The starting design is a 66-residue minibinder, two helices joined by a loop, that lies along the helices of a bacterial OmpH family outer membrane protein. All structures and binding effects described here come from computation, not from measurement.

Target sequence: MKRLISIAAGLLMAGVVTAQNYIIVNSEKIFKSMEIYNSAIEELDSLAKQYQKQVDEKFAEVESLYNTYQYQKASLSSSARQARENQILAKEKEAQEYQESLFGKEGVLMKTRIEKISPIQKRVFAAIEAYAKEIGADLVLDSSNNPTLLYNNPTVERTQQIIDLLKQQ

Starting binder sequence: DLLEEYRRLREKFRRRIFEFLAGDDGSGSFWPNDDTFEEFFELFEENVEEGREMFREVLREAREED

In silico complex, binder last:
């Protein structure tokens, strides 16, 4: 009886050590559990819709100028046609530049996304890293949108533990 | 119809913007990854230039047809 108890205790401790080489988390589940993340996404979606409406109005103006020109062009001289076409081209260029000012690389939406989302991403990454170091995990695999991860054993799944850590902050 | 092709290009790009920058799909970047943004902005710049060139052709065809 004493030998069986000692063997069982030793096997349990060995099992715990081998289960700590890697863990699996679901990043989508972690982020979507955070109210600050959900609120930031909703704000970004609302801004993107508002900005796209403004862009659509610019392009509608271009098409209105084009349609008016098509109606009038038979009564215009060759030089007047060229001037109207140059005006329409300039308006289309203006619409494209406006779109770039909102959605482009240096655009308002991208700057807003960085401001709102980057701190949250850093917080989640830091929580995962701190947890992995605490438990001695060498690797953390993300199961979110990962078709090569075919099996997720609950003994190495740590999504809820990360969520709980983030809620205590 | 080239005008219709221009409209389709703009609508396709509009959907791409919402999927990428607004973060409404679950496959959006959850981690710091600047490479995905660089690819999007390269595509964005290409679509702007393609749209402008296509619209010039719309005007040229309209002049020549009537």
């Amino acid at each position: 009886m004493k030998r069986l108890i000692s063997i069982a205790a030793g096997l349990l401790m060995a099992g715990v050590v081998t289960a700590q080489n890697y863990i699996i988390v679901n990043s989508e589940k972690i982020f979507k559990s955070m109210e600050i993340y959900n609120s930031a996404i909703e704000e970004l979606d609302s801004l993107a819709k508002q900005y796209q409406k403004q862009v659509d109005e610019k392009f509608a103006e271009v098409e209105s100028l084009y349609n008016t020109y098509q109606y009038q062009k038979a009564s215009l001289s060759s030089s007047a046609r060229q001037a109207r076409e140059n005006q329409i081209l300039a308006k289309e260029k203006e619409a494209q530049e406006y779109q770039e000012s909102l959605f482009g690389k240096e655009g308002v939406l991208m700057k807003t996304r960085i401001e709102k989302i980057s701190p949250i991403q850093k917080r989640v990454f830091a929580a995962i890293e701190a947890y992995a170091k605490e438990i001695g995990a060498d690797l953390v695999l993300d199961s979110s949108n990962n078709p090569t991860l075919l099996y997720n054993n609950p003994t190495v799944e740590r999504t809820q533990q990360i969520i709980d850590l983030l809620k205590q902050q | 119809d080239l005008l219709e092709e221009y409209r389709r290009l703009r609508e396709k790009f509009r959907r791409r913007i919402f999927e990428f920058l607004a973060g409404d799909d679950g496959s959006g970047s959850f981690w710091p990854n600047d490479d995905t943004f660089e690819e999007f902005f390269e595509l964005f710049e290409e679509n702007v230039e393609e749209g402008r060139e296509m619209f010039r052709e719309v005007l040229r065809e309209a002049r020549e047809e009537d």

The binder's first helix sets Tyr6 and Arg10 against target Phe59, while Arg7 and Arg14 form salt bridges with target Glu63 and Asp56. Its loop places Phe30 and Trp31 near target Phe31. On its second helix, Phe37, Phe41 and Phe44 cover the target from Gln99 to Arg113, and Phe55 and Leu59 meet target Ile88 and its surroundings. Each round makes substitutions in the binder and compares the result with the incumbent, the best design so far.

In round 1, if you put serine in place of Arg7 and glutamate in place of Phe41, predicted binding falls sharply. Ser7 keeps a hydrogen bond to target Glu63 but cannot form a salt bridge. Glu41 still touches target Lys105 but loses Gly104 and Met110, which the ring covered. Both the lost charge pair and the lost nonpolar cover are plausible costs.

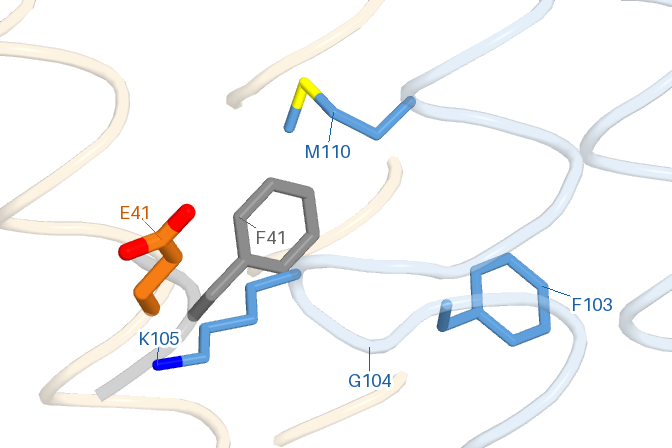
Glutamate in place of Phe41 near target Phe103, Gly104, Lys105 and Met110, with the old side chain gray, the new one orange and target residues blue. Throughout, dashed lines are the polar contacts of just the one model drawn; the text counts only contacts that most of the models share.

Round 2, with tyrosine in place of Phe44 and lysine in place of Arg63, is classed as reducing predicted affinity. Phe44 spanned target Gln99, Glu100, Phe103 and Gly104, whereas tyrosine reaches only Glu100, perhaps because its hydroxyl fits poorly. Lys63 stays beside target Glu85 without arginine's salt bridge.

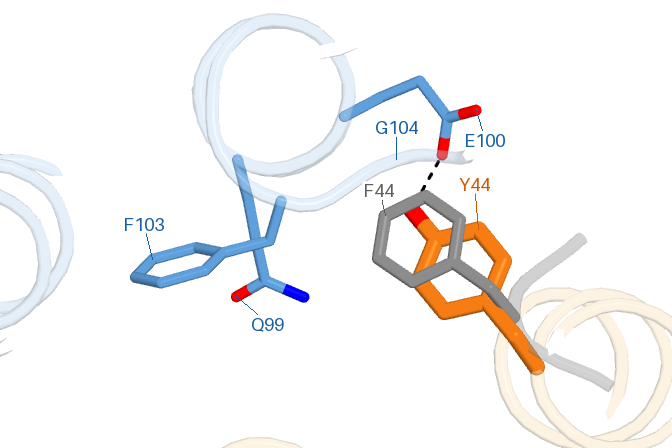
Tyrosine in place of Phe44, with target Gln99, Glu100, Phe103 and Gly104.

Round 3 brings glutamate in place of Arg10 and phenylalanine in place of Leu59, a probable impairment. Glu10 still meets target Phe59, but puts a negative charge on a helix facing acidic residues. The new ring keeps leucine's partners and adds target Tyr69, while binder Phe18 and Phe44 lose contacts. Touching more at one position need not improve the whole fit.

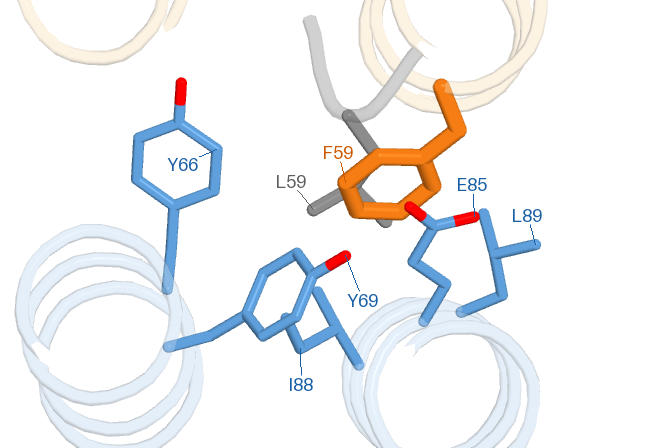
Phenylalanine in place of Leu59, with target Tyr66, Tyr69, Glu85, Ile88 and Leu89.

With arginine in place of Leu3 and tyrosine in place of Glu38, round 4 lowers predicted binding. Arg3 retains target Tyr66 and adds a salt bridge to Glu63 and a hydrogen bond to Asn67. Tyr38 rests on target Lys105, which glutamate only grazed. Binder Asp66 loses some contact with target Lys73, but the contacts overall do not explain the decline.

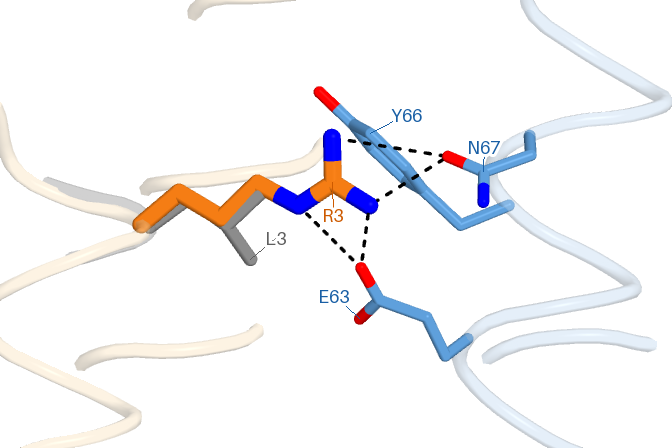
Arginine in place of Leu3, with target Glu63, Tyr66 and Asn67.

Round 5 has alanine in place of Leu3 and valine in place of Tyr6, and rates as strongly affinity-reducing in the prediction. The binder can no longer be placed reliably. Leu3 had leaned on target Tyr66, and Tyr6 both touched target Phe59 and hydrogen-bonded to Glu92. Shrinking both probably removes an anchor at this end of the helix.

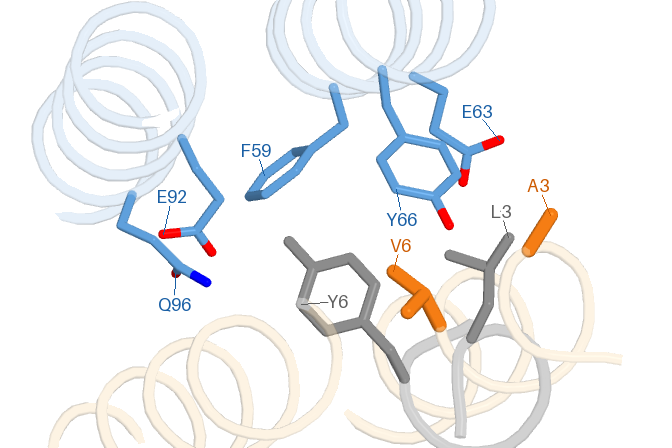
Valine in place of Tyr6 and alanine in place of Leu3, laid onto the earlier pose, with target Phe59, Glu63, Tyr66, Glu92 and Gln96.

In round 6, glutamine in place of Arg7 and phenylalanine in place of Val58 are a likely setback. The salt bridge to target Glu63 again becomes a hydrogen bond. Phe58 finds no lasting partner where valine touched target Tyr66, and the binder shifts, suggesting that the ring may be too bulky there.

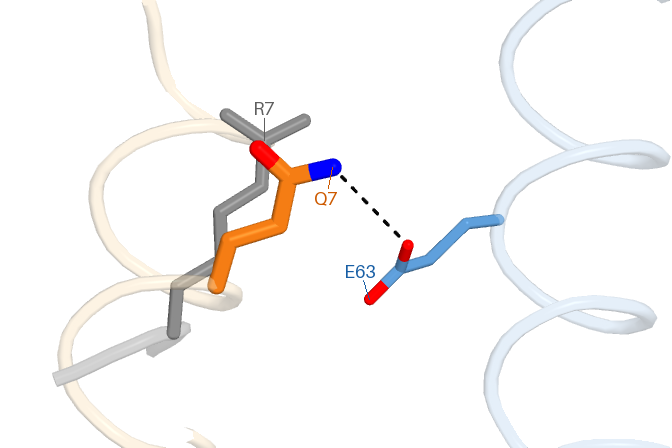
Glutamine in place of Arg7, with target Glu63.

Put glutamine in place of Ser29 and tryptophan in place of Arg56, as round 7 does, and computed binding goes down. Ser29 only brushed target Arg113, and glutamine makes no consistent contact. Trp56 simply takes over the contact with target Leu89. Binder Tyr6, Phe44 and Val48 each lose some contact, so the cost may be indirect.

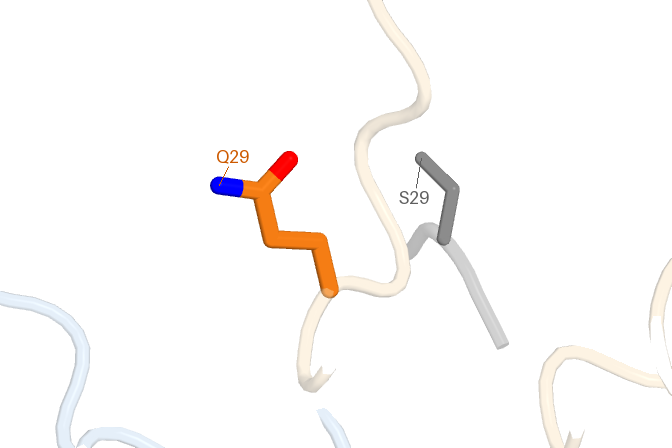
Glutamine in place of Ser29, with no target residue close enough to be drawn.

Round 8, with isoleucine in place of Leu59 and serine in place of Glu65, is predicted to enhance affinity. Ile59 meets the same target residues, Tyr66, Glu85, Ile88 and Leu89, and nearby binder Phe55 now also reaches Leu89. Ser65 hydrogen-bonds to target Lys73, where glutamate had no steady partner. Either a snugger fit or the new bond could account for the gain, and both substitutions pass into the new incumbent.

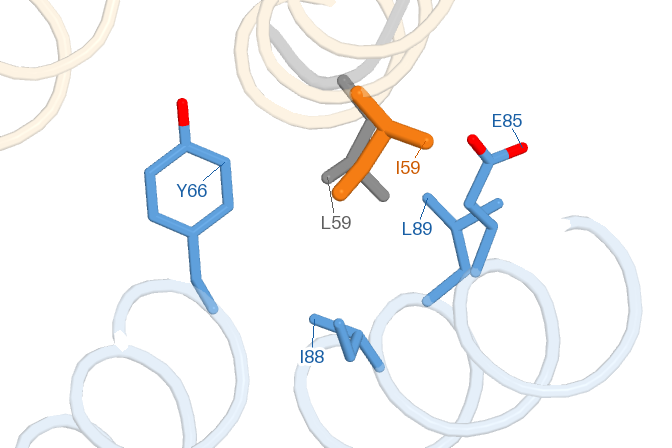
Isoleucine in place of Leu59, with target Tyr66, Glu85, Ile88 and Leu89.

Round 9 pairs alanine in place of Phe44 with asparagine in place of Ile59, a probable severe impairment. No dependable binding pose emerges. Alanine removes the bulk beside target Phe103, and asparagine offers a polar amide to target Ile88 and Leu89, so the second helix presumably loses its hydrophobic grip in both places.

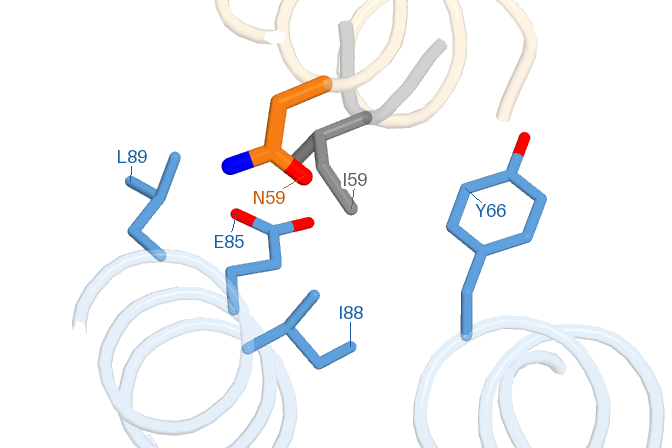
Asparagine in place of Ile59, with target Tyr66, Glu85, Ile88 and Leu89.

If you put methionine in place of Trp31 and glutamine in place of Arg52, as in round 10, predicted binding stays about level. Met31 keeps target Ser27 and Phe31 but loses Val124, Phe125 and a hydrogen bond to Asp142. Gln52 keeps target Gln96 and gives up a salt bridge to Glu92, but also escapes the like charge of Lys93, which may compensate. The incumbent stays.

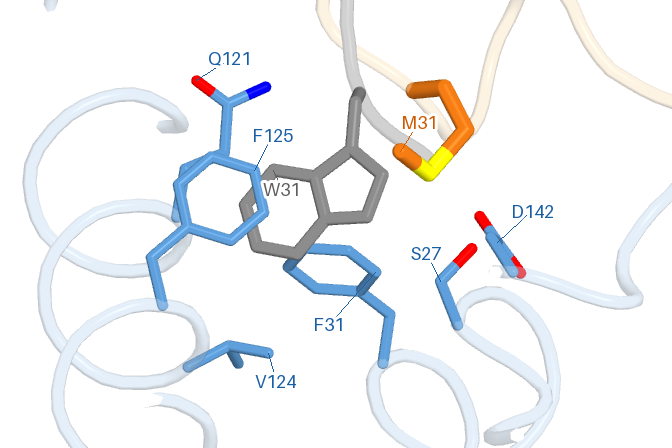
Methionine in place of Trp31, with target Ser27, Phe31, Gln121, Val124, Phe125 and Asp142.

Round 11, with isoleucine in place of Arg10 and tryptophan in place of Phe37, comes out as affinity-reducing in the model. Ile10 still touches target Phe59, and Trp37 still touches target Met110 and Arg113. New contacts even appear elsewhere, so the contacts leave this result unexplained, though position 10 has again lost its positive charge.

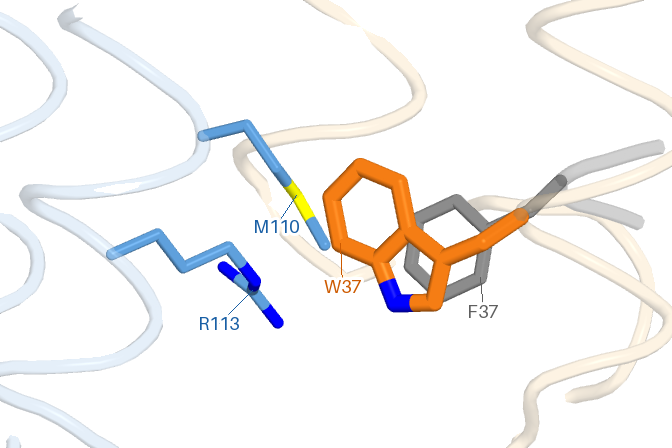
Tryptophan in place of Phe37, with target Met110 and Arg113.

In round 12, glutamine in place of Arg14 and glycine in place of Arg56 are probably a wash. Gln14 stays against target Gln52 and holds Asp56 by a hydrogen bond instead of a salt bridge, which seems sufficient here. Binder Arg56 was hardly touching target Leu89 in this incumbent, leaving little to lose. Neither substitution is kept.

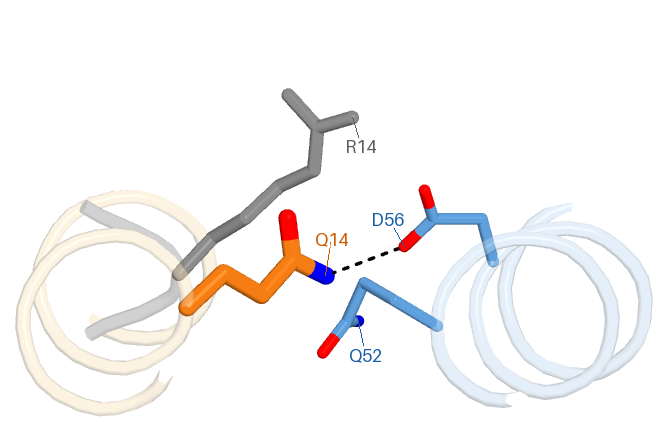
Glutamine in place of Arg14, with target Gln52 and Asp56.

With phenylalanine in place of Leu3 and isoleucine in place of Phe44, round 13 raises predicted binding. Phe3 keeps target Tyr66 and extends to Glu63, offering a broader surface. Ile44 touches only target Phe103, the residue that Tyr44 lost, which hints that this hydrophobic contact matters more than broad coverage. Binder Trp31 loses its hydrogen bond and Arg52 its salt bridge. Neither substitution can be credited alone, and both enter the incumbent.

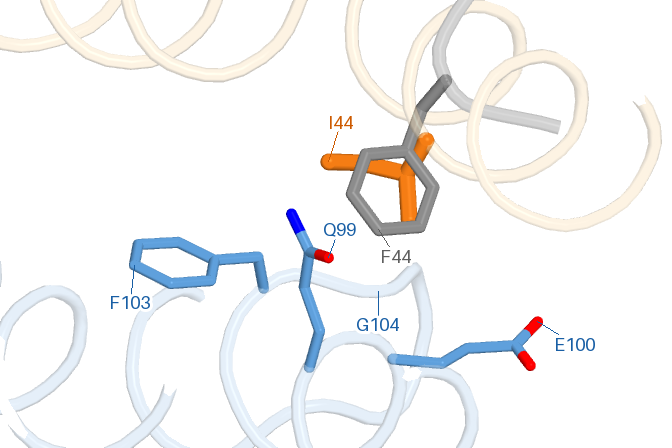
Isoleucine in place of Phe44, with target Gln99, Glu100, Phe103 and Gly104.

Round 14 has methionine in place of Arg10 and valine in place of Leu21, and is classed as lowering expected affinity. Met10 keeps target Phe59, while Val21 keeps target Leu109 and adds Ala48. The contacts give no clear cause, but once more a decline accompanies the loss of charge at position 10.

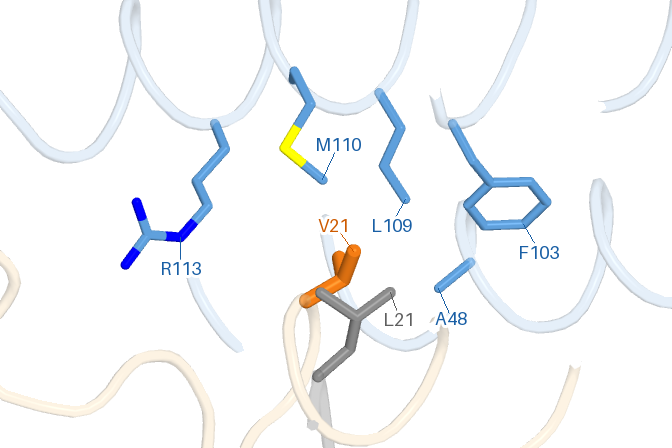
Valine in place of Leu21, with target Ala48, Phe103, Leu109, Met110 and Arg113.

In round 15, lysine in place of Arg10 and glycine in place of Trp31 probably make little difference. Lys10 preserves the charge and the contact with target Phe59, and hydrogen-bonds to Gln96. Trp31 had by now moved against target Ile41 and Arg113, and glycine leaves just a backbone hydrogen bond to Arg113. Binder Phe30 gains target Leu44, Asp45 and Ala48, so the loop may compensate by rearranging. The incumbent is unchanged.

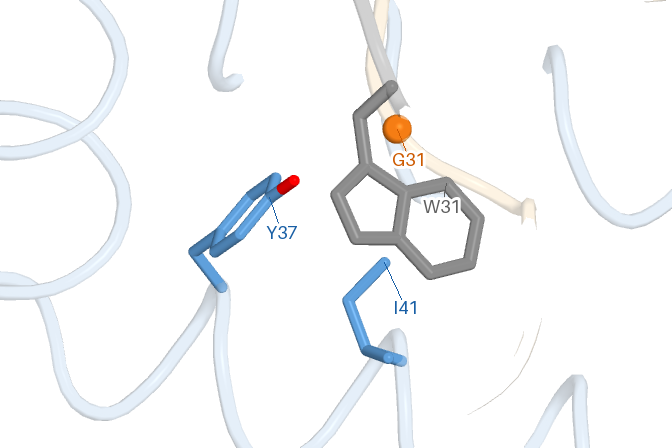
Glycine in place of Trp31, the old binder laid onto the new pose, with target Tyr37 and Ile41.

If you put alanine in place of Pro32 and tyrosine in place of Phe40, as round 16 does, predicted binding goes up. Where proline touched target Phe125, alanine meets Tyr37 and makes a backbone hydrogen bond to Gln121, perhaps helped by a less constrained loop. Phe40 lay against target Phe103, and tyrosine instead hydrogen-bonds to that residue's backbone, something phenylalanine's side chain cannot do. Both substitutions carry forward in the new incumbent.

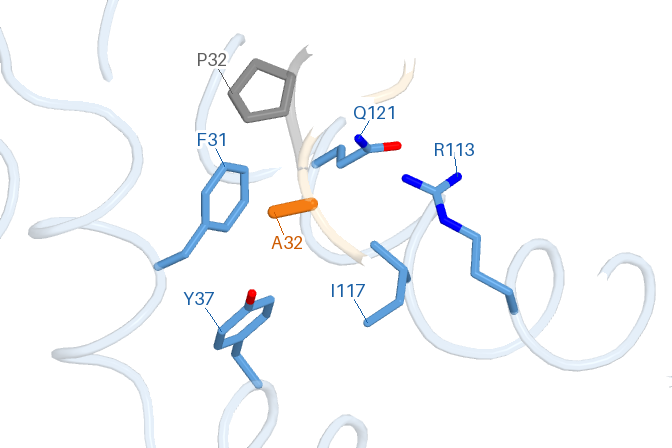
Alanine in place of Pro32, the old binder laid onto the new pose, with target Phe31, Tyr37, Arg113, Ile117 and Gln121.

Round 17, with lysine in place of Arg7 and serine in place of Asp25, is predicted to be affinity-neutral. Lys7 maintains the salt bridge to target Glu63, unlike serine or glutamine, suggesting that charge is what counts there. Neither residue at position 25 holds a steady target contact. The incumbent stays.

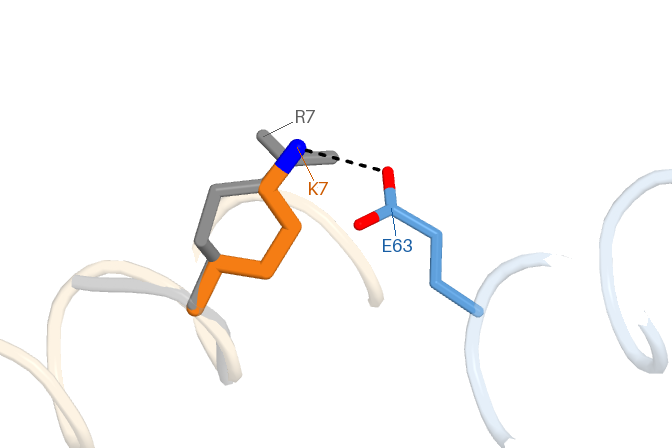
Lysine in place of Arg7, with target Glu63.

The best design overall is the one from round 16, carrying Phe3, Ala32, Tyr40, Ile44, Ile59 and Ser65. It is predicted to bind far better than the start, with a confidently modelled interface.

Final binder sequence: DLFEEYRRLREKFRRRIFEFLAGDDGSGSFWANDDTFEEYFELIEENVEEGREMFREVIREARESD

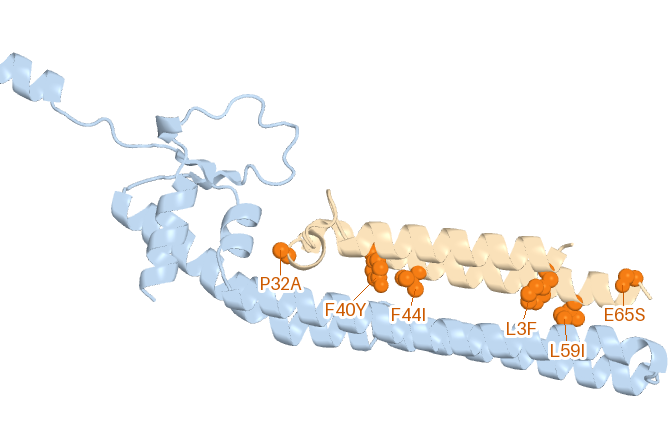
The whole final complex, with the target pale blue, the binder pale orange and side chains that differ from the start as orange spheres.

Because substitutions always came in pairs, what this target wants is inferred from patterns. The predictions favor hydrophobic anchors along both binder helices: phenylalanine at position 3 against target Tyr66, Tyr6 against target Phe59, phenylalanines at 37 and 41 around target Met110, isoleucine at 44 against target Phe103, and Phe55 with isoleucine at 59 against target Ile88 and Leu89. They also favor a positive side chain at binder position 7, opposite target Glu63, and at position 10, beside target Phe59. Hydrogen bonds from binder Ala32, Tyr40 and Ser65 to target Gln121, the Phe103 backbone and Lys73 accompany the gains, while binder positions 14, 25, 31 and 52 appear tolerant.

Above all, the predictions argue against shrinking the anchors or swapping them for polar or charged residues. They also discourage removing the positive charge at binder position 7 or 10, and adding aromatic bulk at 37, 56, 58 or 59.